# Shaping a nanobody against a cyanobacterial DUF2007 protein

The starting design is a 118-residue nanobody that lies along a strand of its target, a DUF2007 domain-containing protein from Cyanobacteriota (possibly a single domain of it). Every structure and binding effect described here is computed, not measured.

Target sequence: MEQTHKIIEFPNLPLAVYREIAAHLRQLEGVSVDLIPQTSSEFDYYQSQIAGLSVSWTSDAETRVKQILDYYKNRY

Starting nanobody, numbered sequentially: QVQLVETGGGLVQAGGSLRLSCATSGFTVSDYPMGWYRQAPGKERELVASILRSGVTVYADSVKGRFTISRDNAKNTISLEMNSLKPDDTAVYYCNININVSSLNDNWGQGTQVTVSS

The two are predicted to dock like this:
Amino acid sequence: MEQTHKIIEFPNLPLAVYREIAAHLRQLEGVSVDLIPQTSSEFDYYQSQIAGLSVSWTSDAETRVKQILDYYKNRY
Amino acid sequence: QVQLVETGGGLVQAGGSLRLSCATSGFTVSDYPMGWYRQAPGKERELVASILRSGVTVYADSVKGRFTISRDNAKNTISLEMNSLKPDDTAVYYCNININVSSLNDNWGQGTQVTVSS
């Protein structure tokens, strides 16, 4: 299956918003989303922090993926 | 002007090593997620490795344990250290800013050819 794969990071975006974005994207057919955890030996961050999103989508979903990402870009 | 120039490609035997470098200008490499991509003949361009602003790294499954992405803020460069190279790693390698789908530089440079002979 032909797919586009991007790593998405919004500056200064809260974890809750990253989770919200992932939930919206996962509703789309042909879209896979993984949360990239913030790695740190200093913290027990399993509960709270995401470094970014790993998003893959098929060409059929690209317009909807961009619409969702643009919505969040314009809010934050 | 944002500019990205890839170097370090070449011909190497399977099992060998190469180190790619990406010289950048017009922005600070630590301010953006950066990535290495590759495109083999007849295949789609694929993400190989990325380094996020925080320093978190992400790798394609096919290169985990063999490739290492790094960032040198003093030189404003990113690098890809490639070990245990396989013929399937043969491709043109590109660096690019790996950010939101809609807002930054989509221009791809010439890339650097990596050829791994069996």

The binder's framework Glu44 and Leu47 rest on target Glu2, His5 and Ile7. In CDR2, Leu52, Val56 and Val58 cover target Ile7, Glu9, Ile36, Gln38 and Ala51, while Arg53 forms a salt bridge with Glu9. In CDR3, Asn98 hydrogen-bonds to the backbone of target Ile7, and Val101 and Ser102 reach a target helix carrying Lys66, Leu69 and Asp70.

Each trial applies swaps to the baseline, the best nanobody so far.

## Trial 1

What does V101P do in CDR3?

Prediction: It is expected to help, and it enters the baseline. Valine sat against target Ile8, Trp57, Lys66 and Leu69, whereas proline meets Phe10 and Lys73. Its ring restricts the backbone, which may favor this new placement of the loop.

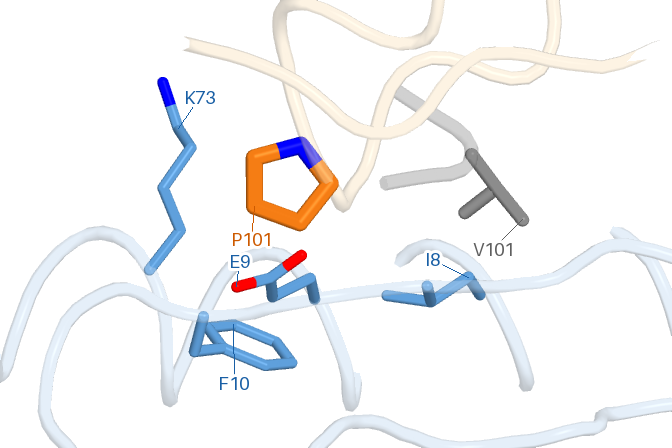
V101P near target Ile8, Glu9, Phe10 and Lys73, with the old side chain gray, the new one orange and the target blue. Dashes in these pictures mark polar contacts in a single prediction; the text counts only contacts that most of the models share.

## Trial 2

How does S102G + L104Y fare in the same loop?

Prediction: Predicted affinity increases, and both swaps are kept. Gly102 trades serine's hydrogen bond with target Asp70 for a backbone-to-backbone bond with Glu9. Tyr104 takes over the Asp70 bond and lies along the helix at Lys66 and Leu69, leaving leucine's contacts with Trp57 and Glu62. Either swap could drive the gain.

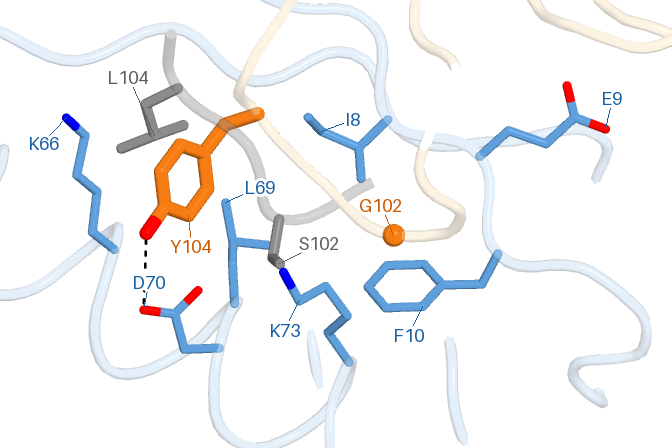
S102G + L104Y with target Glu9, Lys66, Leu69 and Asp70.

## Trial 3

What happens when Y104F removes the tyrosine's hydroxyl?

Prediction: This is expected to hurt, so tyrosine stays. Phenylalanine cannot hydrogen-bond to target Asp70 and shifts toward Lys6, Trp57 and Glu62. Binder Gly102 also loses its bond to Glu9, so the cost may involve the whole loop's seating.

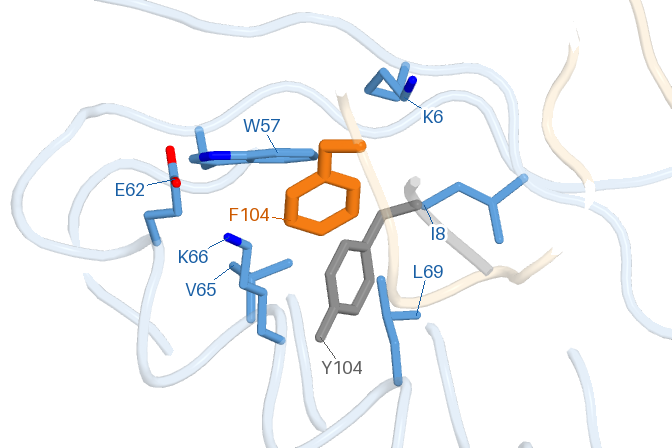
Y104F among target Lys6, Trp57, Glu62, Lys66 and Leu69.

## Trial 4

How does the nanobody respond to S54I + P101L?

Prediction: The variant is expected to be a much weaker binder and is dropped. Previously, Ser54 hydrogen-bonded to target Gln38 and Pro101 rested on Pro11. Isoleucine lacks the hydroxyl and leucine lacks the constraining ring, but without a reliable pose the cause remains open.

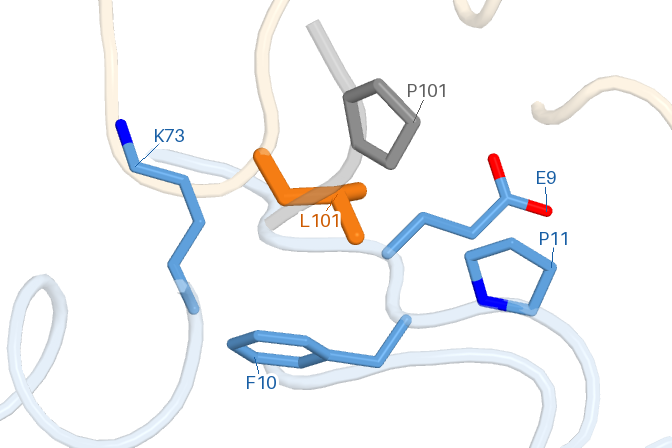
P101L beside target Glu9, Phe10, Pro11 and Lys73.

## Trial 5

What does S103N bring to CDR3?

Prediction: Predicted affinity decreases, and the baseline stands. Serine only grazed target Ile8 and Lys73, and asparagine finds no lasting partner. Neighboring binder Tyr104 loses packing against Leu69 and Asp70, suggesting an indirect cost.

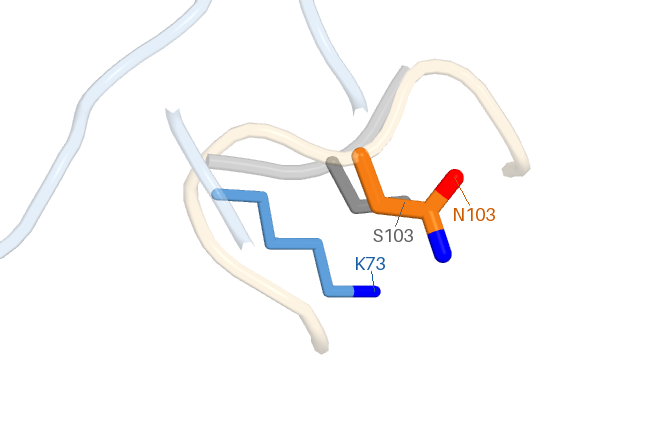
S103N near target Lys73.

## Trial 6

What comes of placing tyrosines in CDR2 and CDR3 with S54Y + D106Y?

Prediction: The pair is expected to help and is carried forward. Tyr54 replaces serine's hydrogen bond to target Gln38 with packing, and its backbone bonds to Ser40. Tyr106 exchanges a salt bridge with target Lys6 for packing against it, plus a hydrogen bond to the Ile7 backbone. Binder Tyr104 also gains a backbone bond to Lys6 and contact with Ile8. Closer coverage of the strand plausibly contributes, though the swaps' shares are unknown.

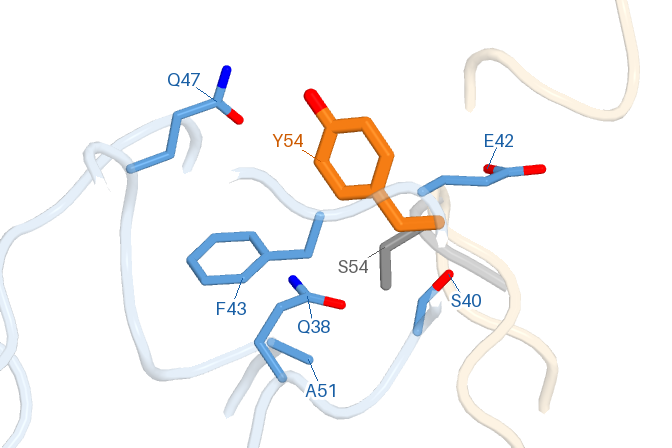
S54Y with target Gln38, Ser40, Phe43 and Gln47.

## Trial 7

Does S30R + N100S alter the picture?

Prediction: Predicted affinity is about the same, and neither swap is adopted. Position 30 in CDR1 has no persistent target contact as serine or arginine. Asn100 had none either, and Ser100 merely brushes target Lys73.

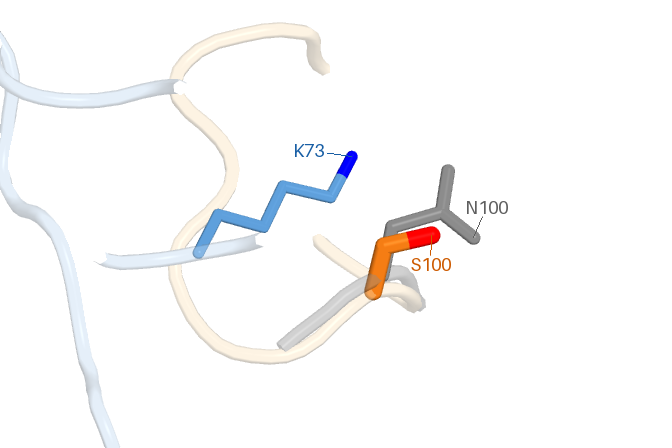
N100S near target Lys73.

## Trial 8

What is the effect of V56Q + Y106W?

Prediction: It is expected to hurt badly and is set aside. Val56 fitted against target Gln38 and Ala51, while Tyr106 engaged Lys6 and the Ile7 backbone. Glutamine is longer and more polar, and tryptophan bulkier, but no dependable pose emerges to show which matters.

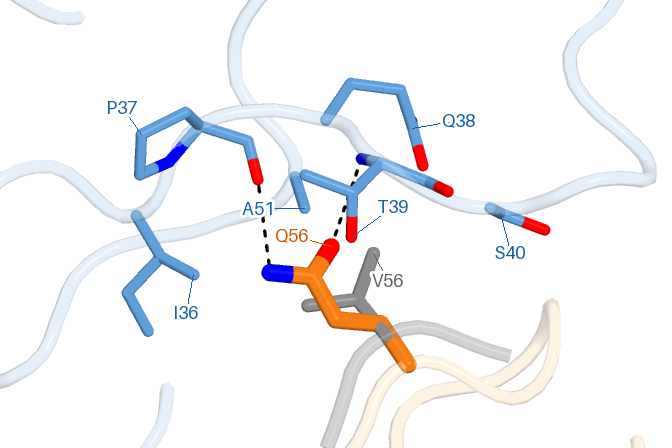
V56Q near target Ile36, Gln38 and Ala51.

## Trial 9

How does CDR3 take P101R + Y104L?

Prediction: Predicted affinity decreases sharply, leaving the baseline in place. Arg101 keeps the contact with target Pro11 and adds a hydrogen bond to the Tyr76 backbone. Leu104 still lies on Ile8, Lys66 and Leu69, but exchanges Asp70 for Trp57. Losing proline's rigidity, tyrosine's fit or both may outweigh the new bond.

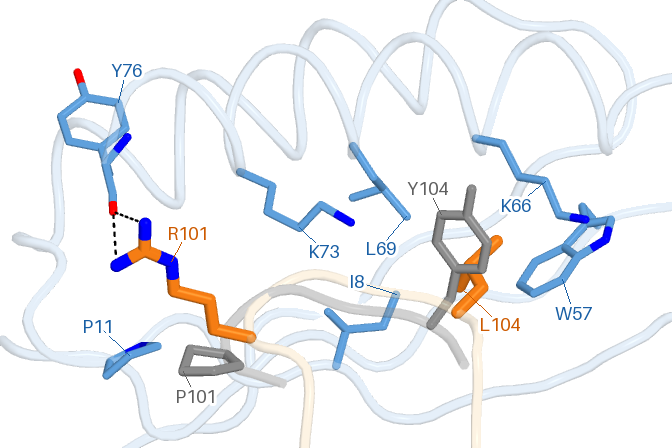
P101R + Y104L with target Pro11, Trp57, Leu69 and Tyr76.

## Trial 10

What follows from introducing glutamines through L52Q + Y104Q?

Prediction: A much weaker binder is expected, and the pair is discarded. Leu52 covered target Ile7, Glu9, Ile36 and Ala51, a largely nonpolar patch that may suit an amide poorly. Tyr104 linked the strand and helix. The variant has no trustworthy pose, so neither swap can be singled out.

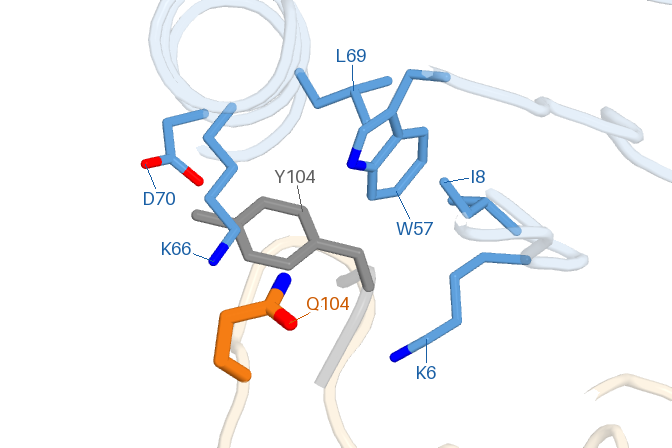
Y104Q, laid onto the earlier pose, near target Lys6, Lys66, Leu69 and Asp70.

## Trial 11

And what of arginines, with P33R + Y104R?

Prediction: These are expected to hurt greatly and are not kept. Pro33 in CDR1 hardly reached target Glu9, while Tyr104 lay against the helix. Arginine at 104 might be repelled by target Lys6 and Lys66, but the pose is too uncertain to tell.

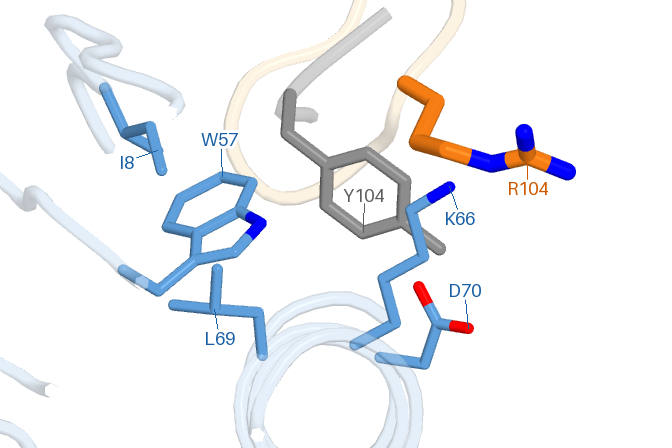
Y104R, laid onto the earlier pose, near target Ile8, Lys66, Leu69 and Asp70.

## Trial 12

Where does I99L + Y106D lead?

Prediction: Predicted affinity decreases, so the baseline holds. Position 99 makes no sustained contact either way. Asp106 restores the salt bridge with target Lys6 but gives up tyrosine's packing and its bond to the Ile7 backbone. Binder Tyr104 also loses its hold on Lys6 and Ile8. Charge pairing seems a poor substitute here, although I99L could contribute.

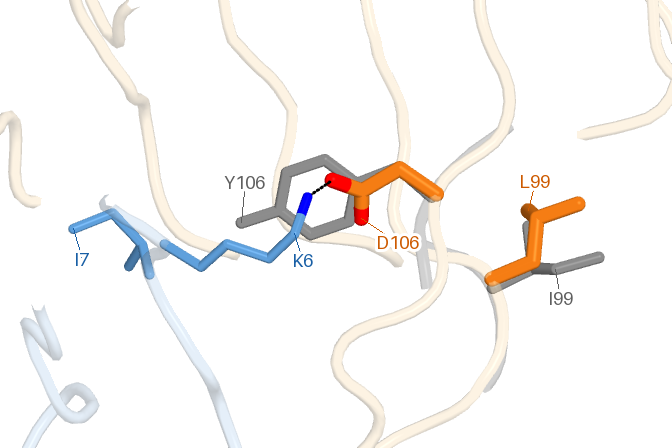
I99L + Y106D with target Lys6 and Ile7.

## Trial 13

How does P33L + N105D compare with the baseline?

Prediction: It is expected to be a stronger binder and becomes the baseline. Where proline just skimmed target Glu9, Leu33 reaches both Ile7 and Glu9, although binder Ser50 and Tyr104 give up some packing. Position 105 has no stable contact before or after. Leucine's nonpolar reach is the more visible explanation, but it is not tested alone.

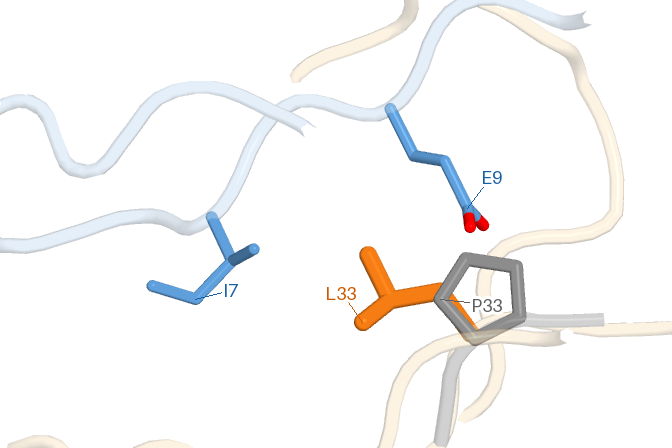
P33L beside target Ile7 and Glu9.

## Trial 14

What does Y54F + S103R change?

Prediction: The combination is expected to hurt and is left behind. Phe54 rests on target Gln38 as tyrosine did. Arg103, unlike serine, forms a salt bridge with Asp70 and leans on Lys73, while binder Tyr104 loses Asp70. The arginine may be displacing a useful contact, though the missing hydroxyl at 54 could also matter.

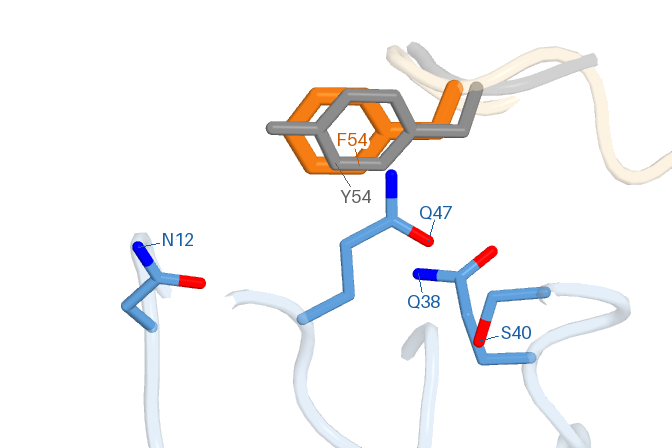
Y54F with target Asn12, Gln38, Ser40 and Gln47.

## Trial 15

What is the outcome of L33Y + S50N, spanning CDR1 and CDR2?

Prediction: Predicted affinity decreases steeply, and both swaps are rejected. Leu33 and, marginally, Ser50 touched target Ile7. Larger residues at both sites might crowd the strand, but there is no credible pose to confirm this.

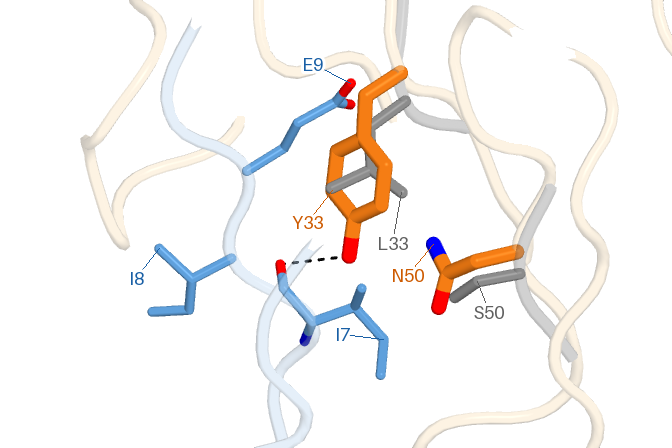
L33Y + S50N near target Ile7, Ile8 and Glu9.

## Trial 16

How does L33F + Y104E perform?

Prediction: It is expected to be a far weaker binder, so the baseline is unchanged. Phe33 keeps leucine's partners, target Ile7 and Glu9, while binder Leu52 slips off Glu9. Glu104 gains salt bridges with Lys6 and Lys66, but loses Asp70 and approaches the negatively charged Glu62. Repulsion there or extra bulk at 33 may be responsible.

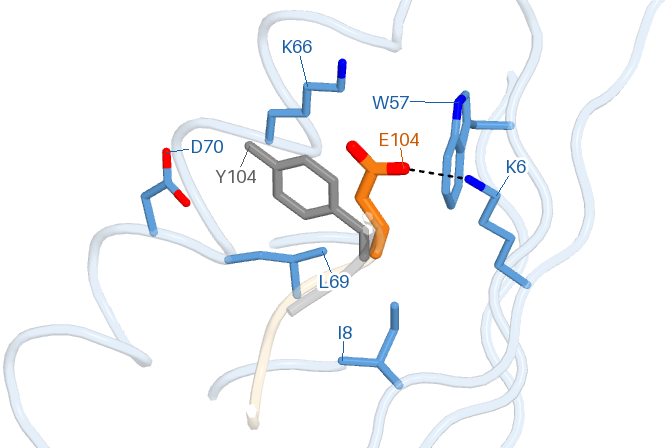
Y104E among target Lys6, Trp57, Lys66, Leu69 and Asp70.

## Trial 17

What results from R53Y + Y106L?

Prediction: The pair is expected to hurt and is not retained. Tyr53 preserves the backbone bond to target Glu9, but its side chain moves to Pro11. Leu106 still touches Lys6 yet cannot supply tyrosine's bond to the Ile7 backbone. Binder Leu33 loses Glu9 and Tyr104 loses Asp70, and new contacts elsewhere apparently fail to compensate.

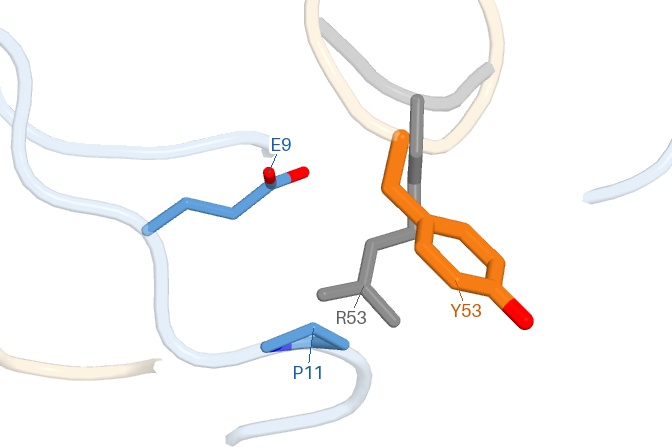
R53Y beside target Glu9 and Pro11.

## Trial 18

What does Y106W do by itself?

Prediction: Predicted affinity decreases greatly, and tyrosine remains. Tryptophan packs against target Lys6 and Ile7 but lacks the hydrogen bond to the Ile7 backbone, suggesting that tyrosine's shape and hydroxyl matter more than ring area. This swap alone could account for the outcome of trial 8.

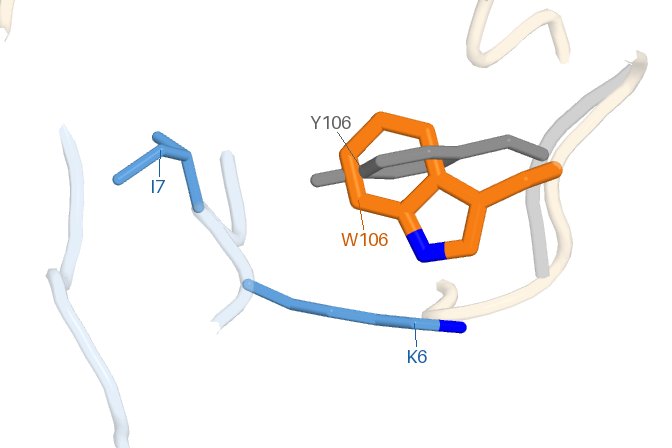
Y106W against target Lys6 and Ile7.

## Trial 19

What about a small amide, with Y104N?

Prediction: Predicted affinity is essentially unchanged, and the baseline keeps tyrosine. Asn104 retains the backbone bond to target Lys6 and contact with Lys66 and Leu69, exchanging Asp70 for Trp57. Binder Asp105 gains a salt bridge with Lys66, while Glu44 and Arg53 bond to the backbones of target Gln3 and Pro11. These may compensate, so the Asp70 bond appears dispensable.

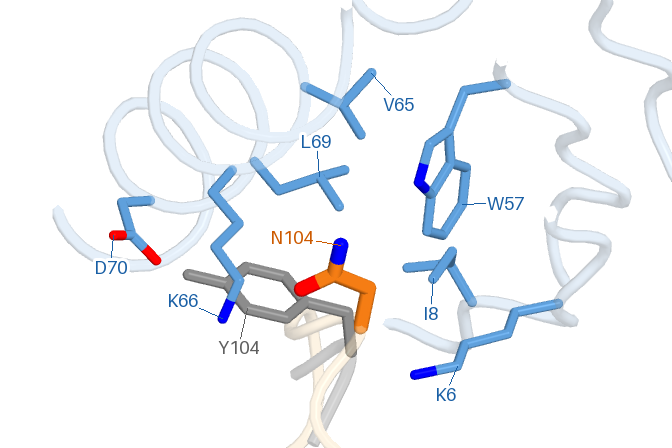
Y104N among target Lys6, Trp57, Lys66, Leu69 and Asp70.

## The best design overall

The nanobody from trial 13 carries P33L + S54Y + V101P + S102G + L104Y + N105D + D106Y. It is expected to be a much stronger binder than the starting design, and its interface is modelled with confidence.

Final nanobody: QVQLVETGGGLVQAGGSLRLSCATSGFTVSDYLMGWYRQAPGKERELVASILRYGVTVYADSVKGRFTISRDNAKNTISLEMNSLKPDDTAVYYCNININPGSYDYNWGQGTQVTVSS

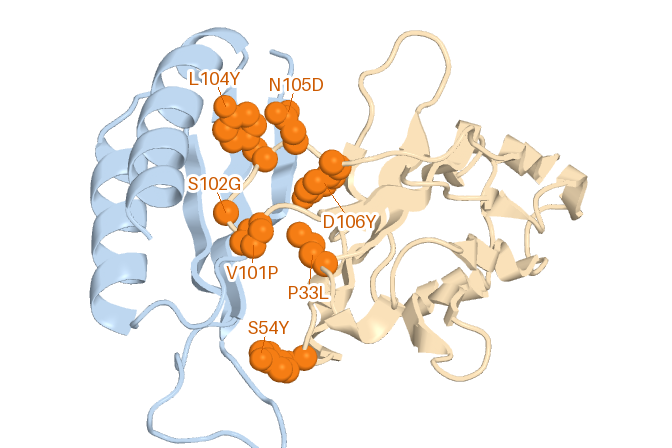
The final complex, with the target pale blue, the binder pale orange and side chains that differ from the start as orange spheres.

## What this target wants from a binder

The predictions favor close coverage of the target from His5 to Glu9. Binder Leu33, Leu47 and Leu52 provide nonpolar packing around Ile7, while Tyr37, Arg53, Gly102, Tyr104 and Tyr106 make hydrogen bonds along this stretch, each involving a backbone. Tyr54, Val56 and Val58 extend the packing over target Gln38, Ala51 and Ile36.

In CDR3, the predictions favor proline at 101, small residues at 102 and 103, and tyrosine at 106. Position 104, facing the target helix, suits tyrosine and tolerates asparagine.

The clearest swaps to avoid are Y106W, Y104F and S103N, each unfavorable alone. Paired swaps argue more tentatively against charge at 104, glutamine at 52 and aromatic rings at 33. Added salt bridges are no guarantee of higher predicted affinity, especially when they come at the expense of existing packing and hydrogen bonds.